The target is the bacterial toxin ParE1.

Target sequence: MHKSKYKLSKLAQAHLHKIKNYTVINFSQMQWNSYKDTLLTGFQMLAENPAVGRSCNDIYQNGFYFPIGKHTAYFTKEDGFILVVAVLGQSQLPQNHLR

Starting binder sequence: MKVTLKDLETLIKESKKTIKSRIAYVKRVKHKDPDEYKKRLSELKDLKKNLRILKRLYRKKAAQ

This is the structural model for those sequences.
């Protein structure tokens, strides 16, 4: 049995902080607690099953992505862990500058 | 920490909510913005594929 790990980059941590602030202001602390658990569960699922990630090499070298809730986790596969490099809203995709 | 069946259920439930919301959005933009419509349809297809992946992980774990 192995225990796979994830780590959050400084940028991913900033994204989570932004999601927290939005959720608490527009909904509640309770809804953030629940949604945070969903996000962290998703990161752990990716750490245990990194092959489910779809390649996004065009956007981020050696990058992969998978949707969790209303966000998409972008990550890289490292030696013994995954590094979550970004957590973006699904309408916040890099090319999503639409009207 | 290990991902449980309950954890996978939660991820599946959230994925279904996102897909439902995206279907509603796609319907609203269908006749207003062809490029947005096409892009969101493609993303919806990817979301549905990823939901099938989550369900497969659930069944695999439930089998043992």
């Amino acid at each position: 049995m192995h225990k796979s790990k994830y780590k959050l980059s400084k940028l991913a941590q900033a994204h989570l902080h932004k999601i927290k602030n939005y959720t608490v202001i527009n909904f509640s602390q309770m809804q953030w607690n629940s949604y945070k658990d969903t996000l962290l569960t998703g990161f752990q699922m990716l750490a245990e099953n990194p092959a489910v990630g779809r390649s996004c090499n065009d956007i981020y070298q050696n990058g992969f992505y998978f949707p969790i809730g209303k966000h998409t986790a972008y990550f890289t596969k490292e030696d013994g862990f995954i590094l979550v490099v970004a957590v973006l809203g699904q309408s916040q995709l890099p090319q999503n500058h639409l009207r | 920490m290990k991902v449980t069946l309950k954890d996978l259920e939660t991820l599946i439930k959230e994925s279904k909510k996102t897909i439902k919301s995206r279907i509603a959005y796609v319907k609203r933009v269908k006749h207003k913005d062809p490029d947005e419509y096409k892009k969101r349809l493609s993303e919806l297809k990817d979301l549905k594929k990823n939901l099938r992946i989550l369900k497969r992980l659930y069944r695999k774990k439930a089998a043992q």

All structures and outcomes here are computational predictions, so every effect on binding is an estimate that no experiment has tested.

The first trial changes binder Lys2 to Phe and Leu47 to Glu, and is inferior by the score to the starting design, which remains the incumbent. Lys2 only grazes target Glu48, whereas Leu47, in the second helix, packs against target Pro67. The variant has no reliable pose. A charge beside the nonpolar proline ring is a plausible cause, though neither substitution is tested alone.

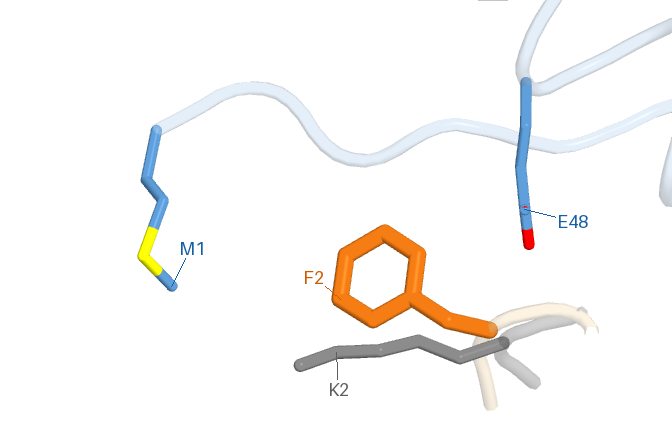
Binder Lys2 to Phe near target Met1 and Glu48, with the old side chain gray, the new one orange and target residues blue. Only one of the repeated predictions is pictured each time, with dashes for its possible hydrogen bonds; a bond that most other predictions lack is treated as absent in the text.

Pairing Leu47 to Glu with Leu57 to Ile is predicted to weaken binding greatly. Binder Leu57 lies against target Met45 and Asn49, and isoleucine, although equally hydrophobic, branches closer to the backbone and may fit differently. Again no pose is dependable, and the recurring Glu47 is a suspect.

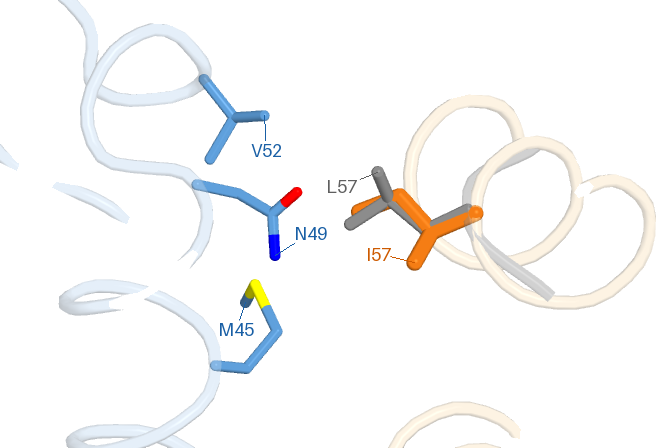
Binder Leu57 to Ile beside target Met45, Asn49 and Val52.

With Asp46 to Pro and Leu54 to Ile, the binder is inferior by the score. In the incumbent, Asp46 forms a salt bridge with target Arg54, and Leu54 rests on target Phe66. Proline removes the charge and tends to disrupt a helix, which could explain why the model cannot place this variant with confidence.

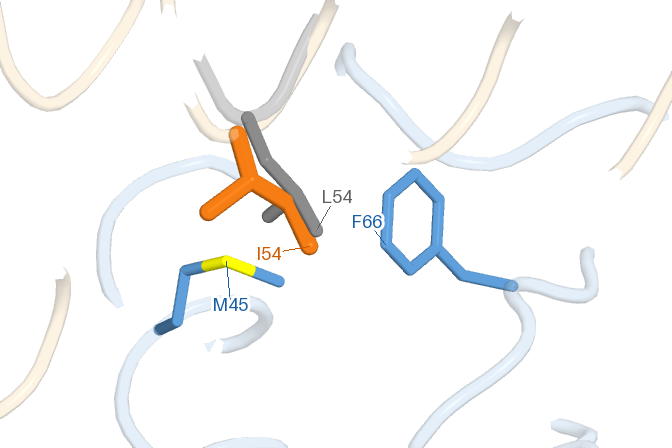
Binder Leu54 to Ile beside target Met45 and Phe66.

Weaker binding is predicted for Met1 to Leu together with Asn50 to Arg. Binder residue 1 keeps its backbone hydrogen bond to target Gln44. Arg50 retains the asparagine's packing on target Phe66 and Pro67, but also presses against target Arg54. Repulsion between the arginines probably costs more than is gained as binder Lys49 ceases to lie near that same charge.

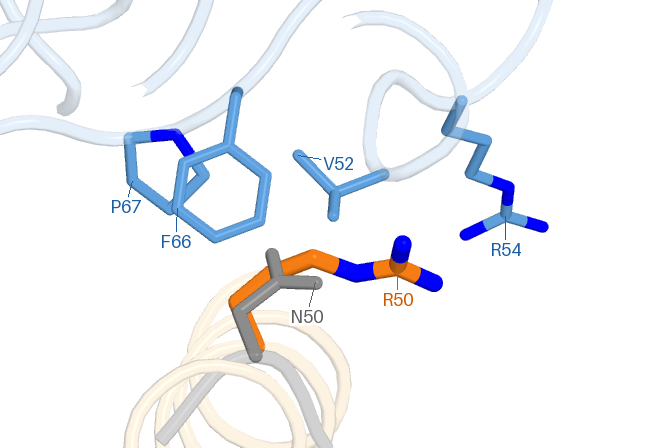
Binder Asn50 to Arg among target Val52, Arg54, Phe66 and Pro67.

Changing both Leu54 and Leu57 to Phe gives a variant that is far inferior by the score. These binder leucines sit a turn apart, covering target Phe66, Met45 and Asn49. Two rigid rings may be hard to accommodate together, but without a trustworthy pose that remains conjecture.

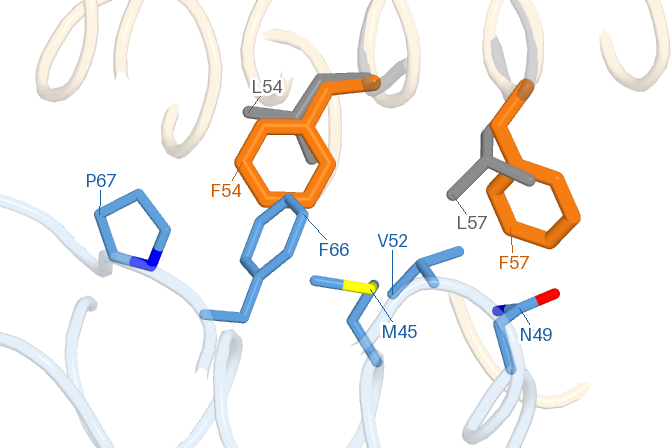
Binder Leu54 to Phe and Leu57 to Phe, laid onto the incumbent's pose near target Met45, Asn49 and Phe66.

The trial of Arg22 to Glu and Lys39 to Arg is predicted to strengthen binding, and it becomes the incumbent. Binder Arg22, in the first helix, only brushes target Gln90, and Glu22 has no persistent partner. Neither lysine nor arginine at position 39 holds a contact, so the contacts do not explain the gain.

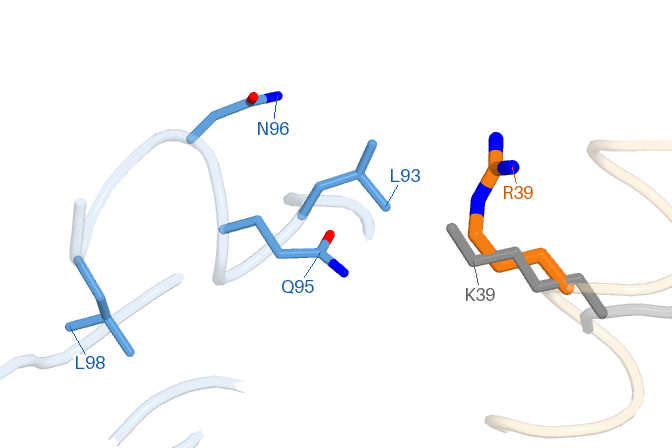
Binder Lys39 to Arg near target Leu93, Gln95, Asn96 and Leu98.

Substituting Glu43 to Lys and Leu54 to Lys is predicted to weaken binding sharply. Binder Glu43 makes only glancing contact with target Gln90 and Ser91. The likelier problem is Lys54, which brings a charge to the spot where leucine covers target Phe66, although the pose is too uncertain to confirm this.

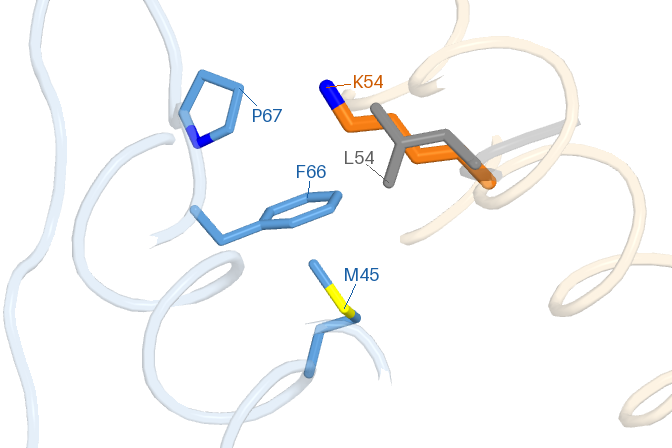
Binder Leu54 to Lys beside target Met45, Phe66 and Pro67.

Arg40 to Tyr with Asp46 to Ser is inferior by the score. Binder Tyr40 packs on target Ser91, which the arginine hardly reaches. Meanwhile Ser46 replaces the salt bridge and packing with target Arg54 by a hydrogen bond, suggesting that a neutral hydroxyl is a poor substitute for the carboxylate.

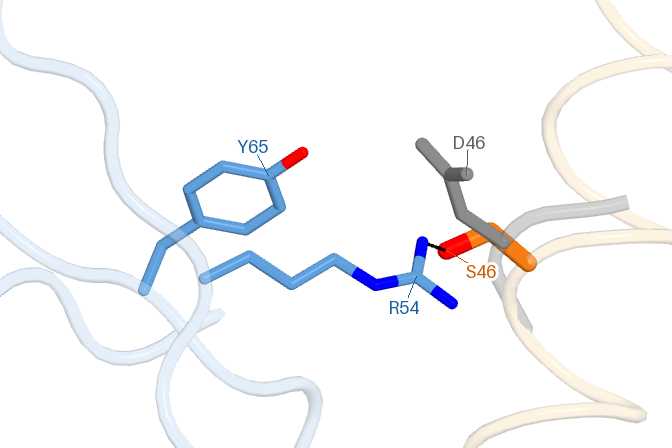
Binder Asp46 to Ser beside target Arg54 and Tyr65.

Much weaker binding is expected from Val3 to His combined with Leu54 to Phe. Binder Val3, in the N-terminal loop, nestles against target Gln44, Met45 and Glu48, and its backbone hydrogen-bonds to Glu48. A larger, more polar histidine may not suit that niche, but no credible pose emerges and Phe54 could equally be responsible.

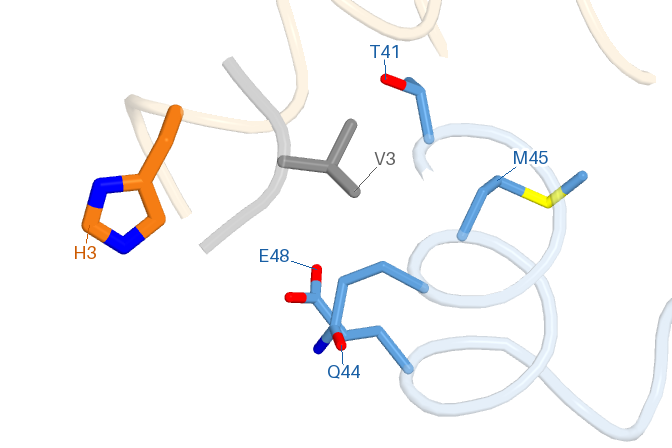
Binder Val3 to His, laid onto the incumbent's pose near target Thr41, Gln44, Met45 and Glu48.

When Asn50 to Leu accompanies Leu54 to Arg, the result is far inferior by the score. Both binder positions face target Phe66, and Asn50 also meets Pro67. The model finds no settled arrangement, perhaps because the pair adds nonpolar bulk at one position and forces a charge against the aromatic ring at the other.

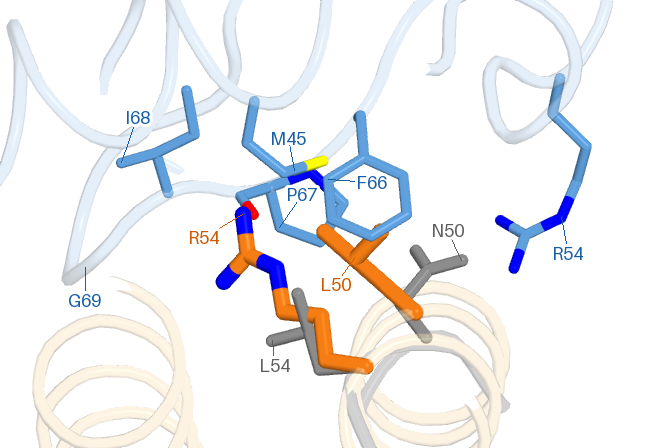
Binder Asn50 to Leu and Leu54 to Arg, laid onto the incumbent's pose near target Arg54, Phe66 and Pro67.

Thr18 to Gln, made alongside Leu54 to Phe, is predicted to weaken binding substantially. Binder Thr18 packs on target Gly69 and hydrogen-bonds to its backbone, a close approach that the longer glutamine may not reproduce. The pose is unreliable, as in the earlier trials containing Phe54, so the glutamine's own effect is unclear.

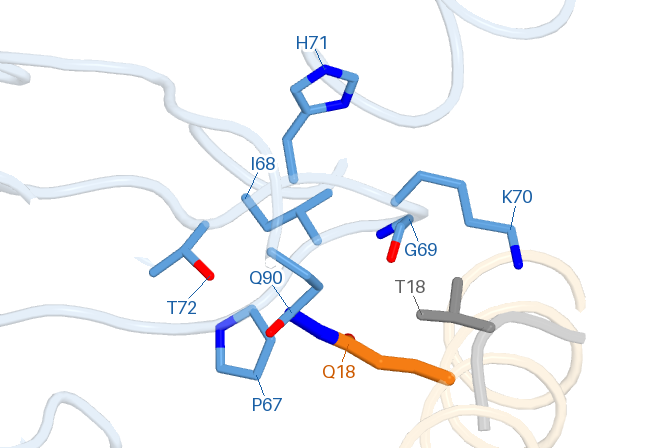
Binder Thr18 to Gln near target Gly69, Lys70 and Thr72.

A variant carrying Val3 to Pro and Arg40 to His is far inferior by the score and cannot be placed reliably. Binder Arg40 scarcely meets target Ser91, so more seems at stake at Val3. Proline lacks an amide hydrogen and constrains the loop, which could disturb both the backbone bond to target Glu48 and the packing around it.

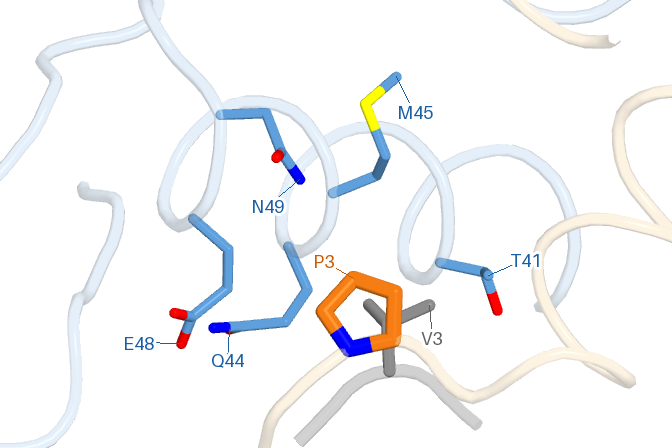
Binder Val3 to Pro near target Gln44, Met45 and Glu48.

For Arg39 to Tyr and Leu47 to Asn, the prediction is a large weakening of binding. Binder Tyr39 gains packing on target Gln95, where the arginine has no steady partner, and Asn47 hydrogen-bonds to target Gln90. However, the leucine's packing on target Pro67 is gone. Together with the Glu47 trials, this suggests that position 47 needs a nonpolar side chain.

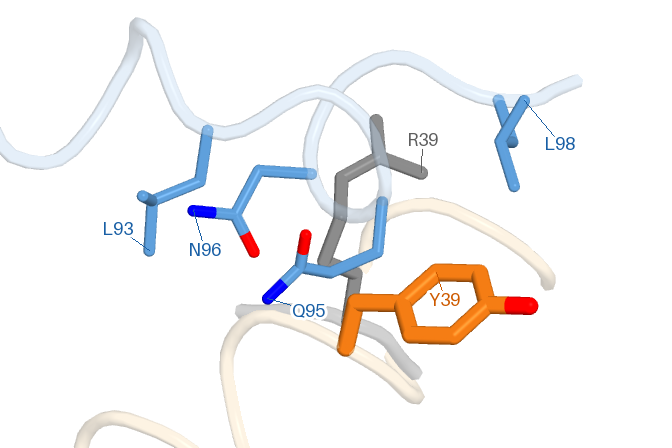
Binder Arg39 to Tyr near target Leu93, Gln95, Asn96 and Leu98.

Introducing Lys2 to Glu and Leu54 to Asp leaves the binder far inferior by the score. Lys2 only skims the target's N-terminus and Glu48, while Asp54 would put a short, charged group against target Phe66. No pose is convincing, but the result fits the lysine and arginine trials: charge of either sign seems unwelcome at binder position 54.

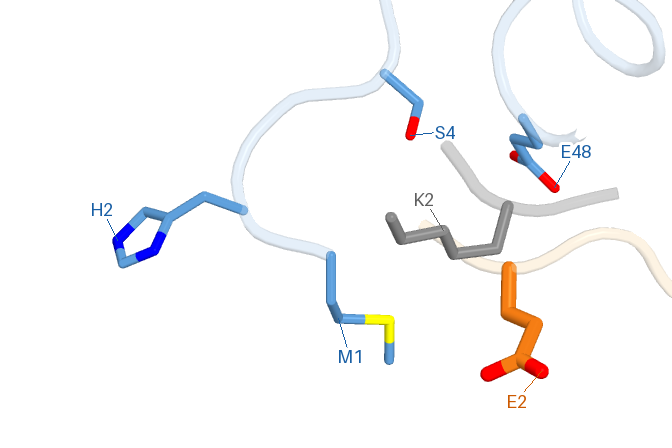
Binder Lys2 to Glu, laid onto the incumbent's pose near target Met1, His2, Ser4 and Glu48.

Glu22 to Gln with Asn50 to Ala is predicted to strengthen binding greatly, and this design takes over as the incumbent. Binder Gln22 just reaches target Gln90, where the glutamate has no lasting contact. Ala50 keeps the packing on target Phe66 and Pro67, and binder Asp46 gains a hydrogen bond to target Tyr65. A small, helix-favoring residue may let the helix sit closer than arginine or leucine would, though the two substitutions share the credit.

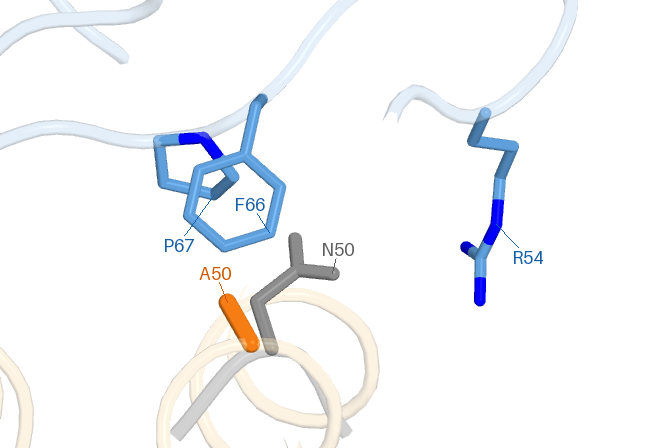
Binder Asn50 to Ala beside target Arg54, Phe66 and Pro67.

The combination of Leu8 to Tyr, Arg40 to Gln, Glu43 to His and Leu54 to Tyr is superior by the score and is carried forward as the incumbent. Binder Tyr8 packs on target Met45, which the leucine only grazes, and hydrogen-bonds to target Asn49. Tyr54 keeps the contact with target Phe66, adds Met45 and hydrogen-bonds to the backbone of Pro67.

Binder Gln40 exchanges the arginine's packing on target Ser91 for a hydrogen bond to the Gln90 backbone, while His43 touches Gln90 more lightly than the glutamate does. Binder Asp46 gains packing on target Tyr65, and Leu11 loses target Gly42. The hydroxyl may explain why Tyr54 fares differently from Phe54, but so may the accompanying substitutions or the smaller Ala50 nearby.

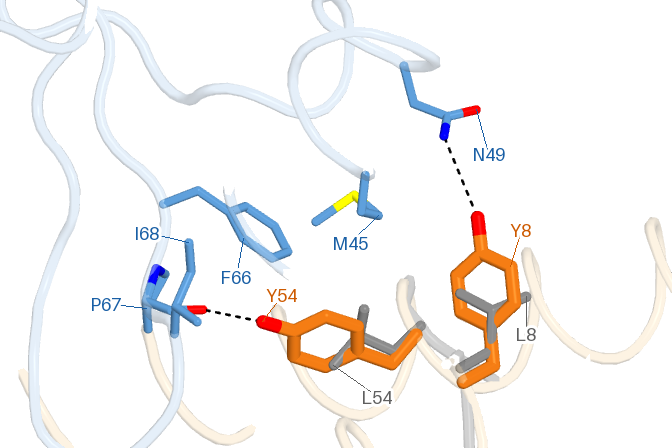
Binder Leu54 to Tyr and Leu8 to Tyr near target Met45, Asn49, Phe66 and Pro67.

Making Lys2 to Gln, Asp7 to Trp, Lys17 to Tyr and Gln40 to Gly together is predicted to weaken binding considerably. Binder Gln2 loses a faint contact with target Glu48, Trp7 packs on target Thr41 as the aspartate does, and Tyr17 and His43 settle against target Lys70 and Gln90, respectively. Gly40, however, gives up the hydrogen bond to Gln90 and may loosen its helix. Binder Met1 and Leu47 also lose their packing on target Gln44 and Pro67, and Thr18 its bond to target Gly69. The added aromatic surface apparently cannot offset these losses.

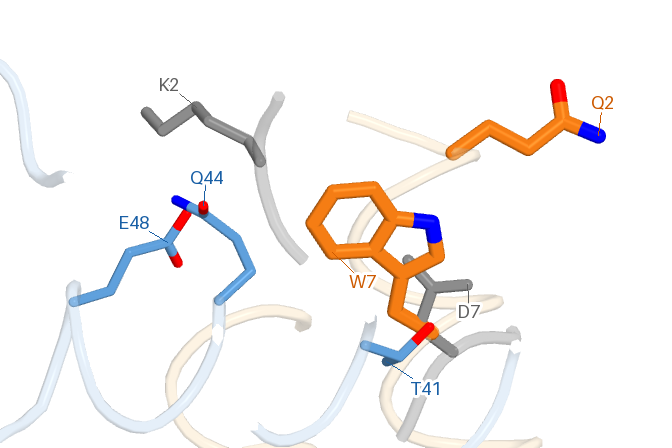
Binder Asp7 to Trp and Lys2 to Gln near target Thr41, Gln44 and Glu48.

Thr10 to Tyr plus Leu11 to Asn is far inferior by the score. Binder Tyr10 packs on target Thr38, which the threonine only brushes, while Asn11 abandons the leucine's contact with target Thr41 and hydrogen-bonds to the Gly69 backbone. The pose shifts, and binder Met1 and Val3 lose their backbone bonds to target Gln44 and Glu48. Leu11 may help hold the first helix in register.

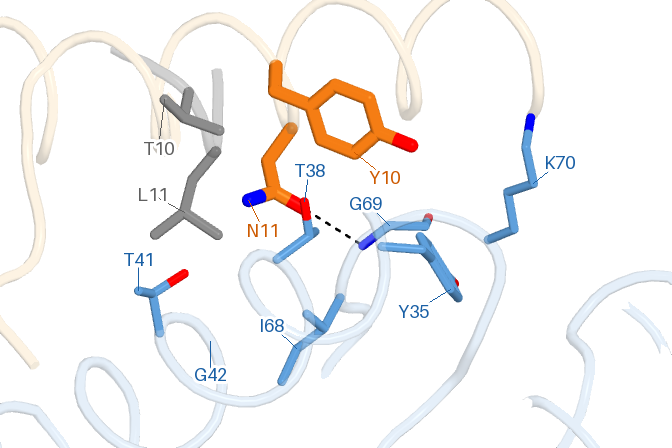
Binder Leu11 to Asn and Thr10 to Tyr near target Thr38, Thr41 and Gly69.

The best design overall carries Leu8 to Tyr, Arg22 to Gln, Lys39 to Arg, Arg40 to Gln, Glu43 to His, Asn50 to Ala and Leu54 to Tyr. It is far superior to the start by the score, and its interface is modeled with confidence.

Final binder sequence: MKVTLKDYETLIKESKKTIKSQIAYVKRVKHKDPDEYKRQLSHLKDLKKALRIYKRLYRKKAAQ

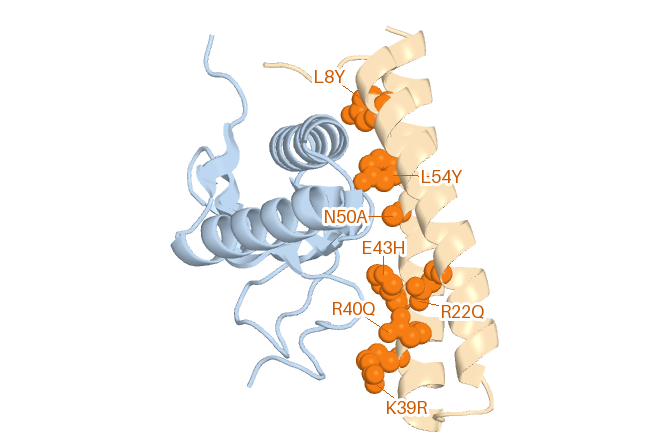
The final complex, with the target pale blue, the binder pale orange and side chains that differ from the start as orange spheres.

The predictions favor a binder that covers target Met45, Val52, Phe66 and Pro67 with well-fitted, uncharged side chains: leucine at 47 and 57, isoleucine at 53, a small residue at 50, and tyrosines at 8 and 54 that both pack and hydrogen-bond. Around this core, they favor binder Asp46 paired with target Arg54 and Tyr65, Val3 against target Gln44, Met45 and Glu48, and Leu11 on target Thr41. Binder Thr18 and Gln40 supply hydrogen bonds to the target backbone at Gly69 and Gln90.

They disfavor charge at binder position 54, polar residues at 11 or 47, large side chains at 50 (especially a positive one near target Arg54), and proline at 3 or 46. Extra aromatic contacts at the rim do not appear to repay lost packing or hydrogen bonds. Because every trial combines substitutions, each single-position preference remains an inference.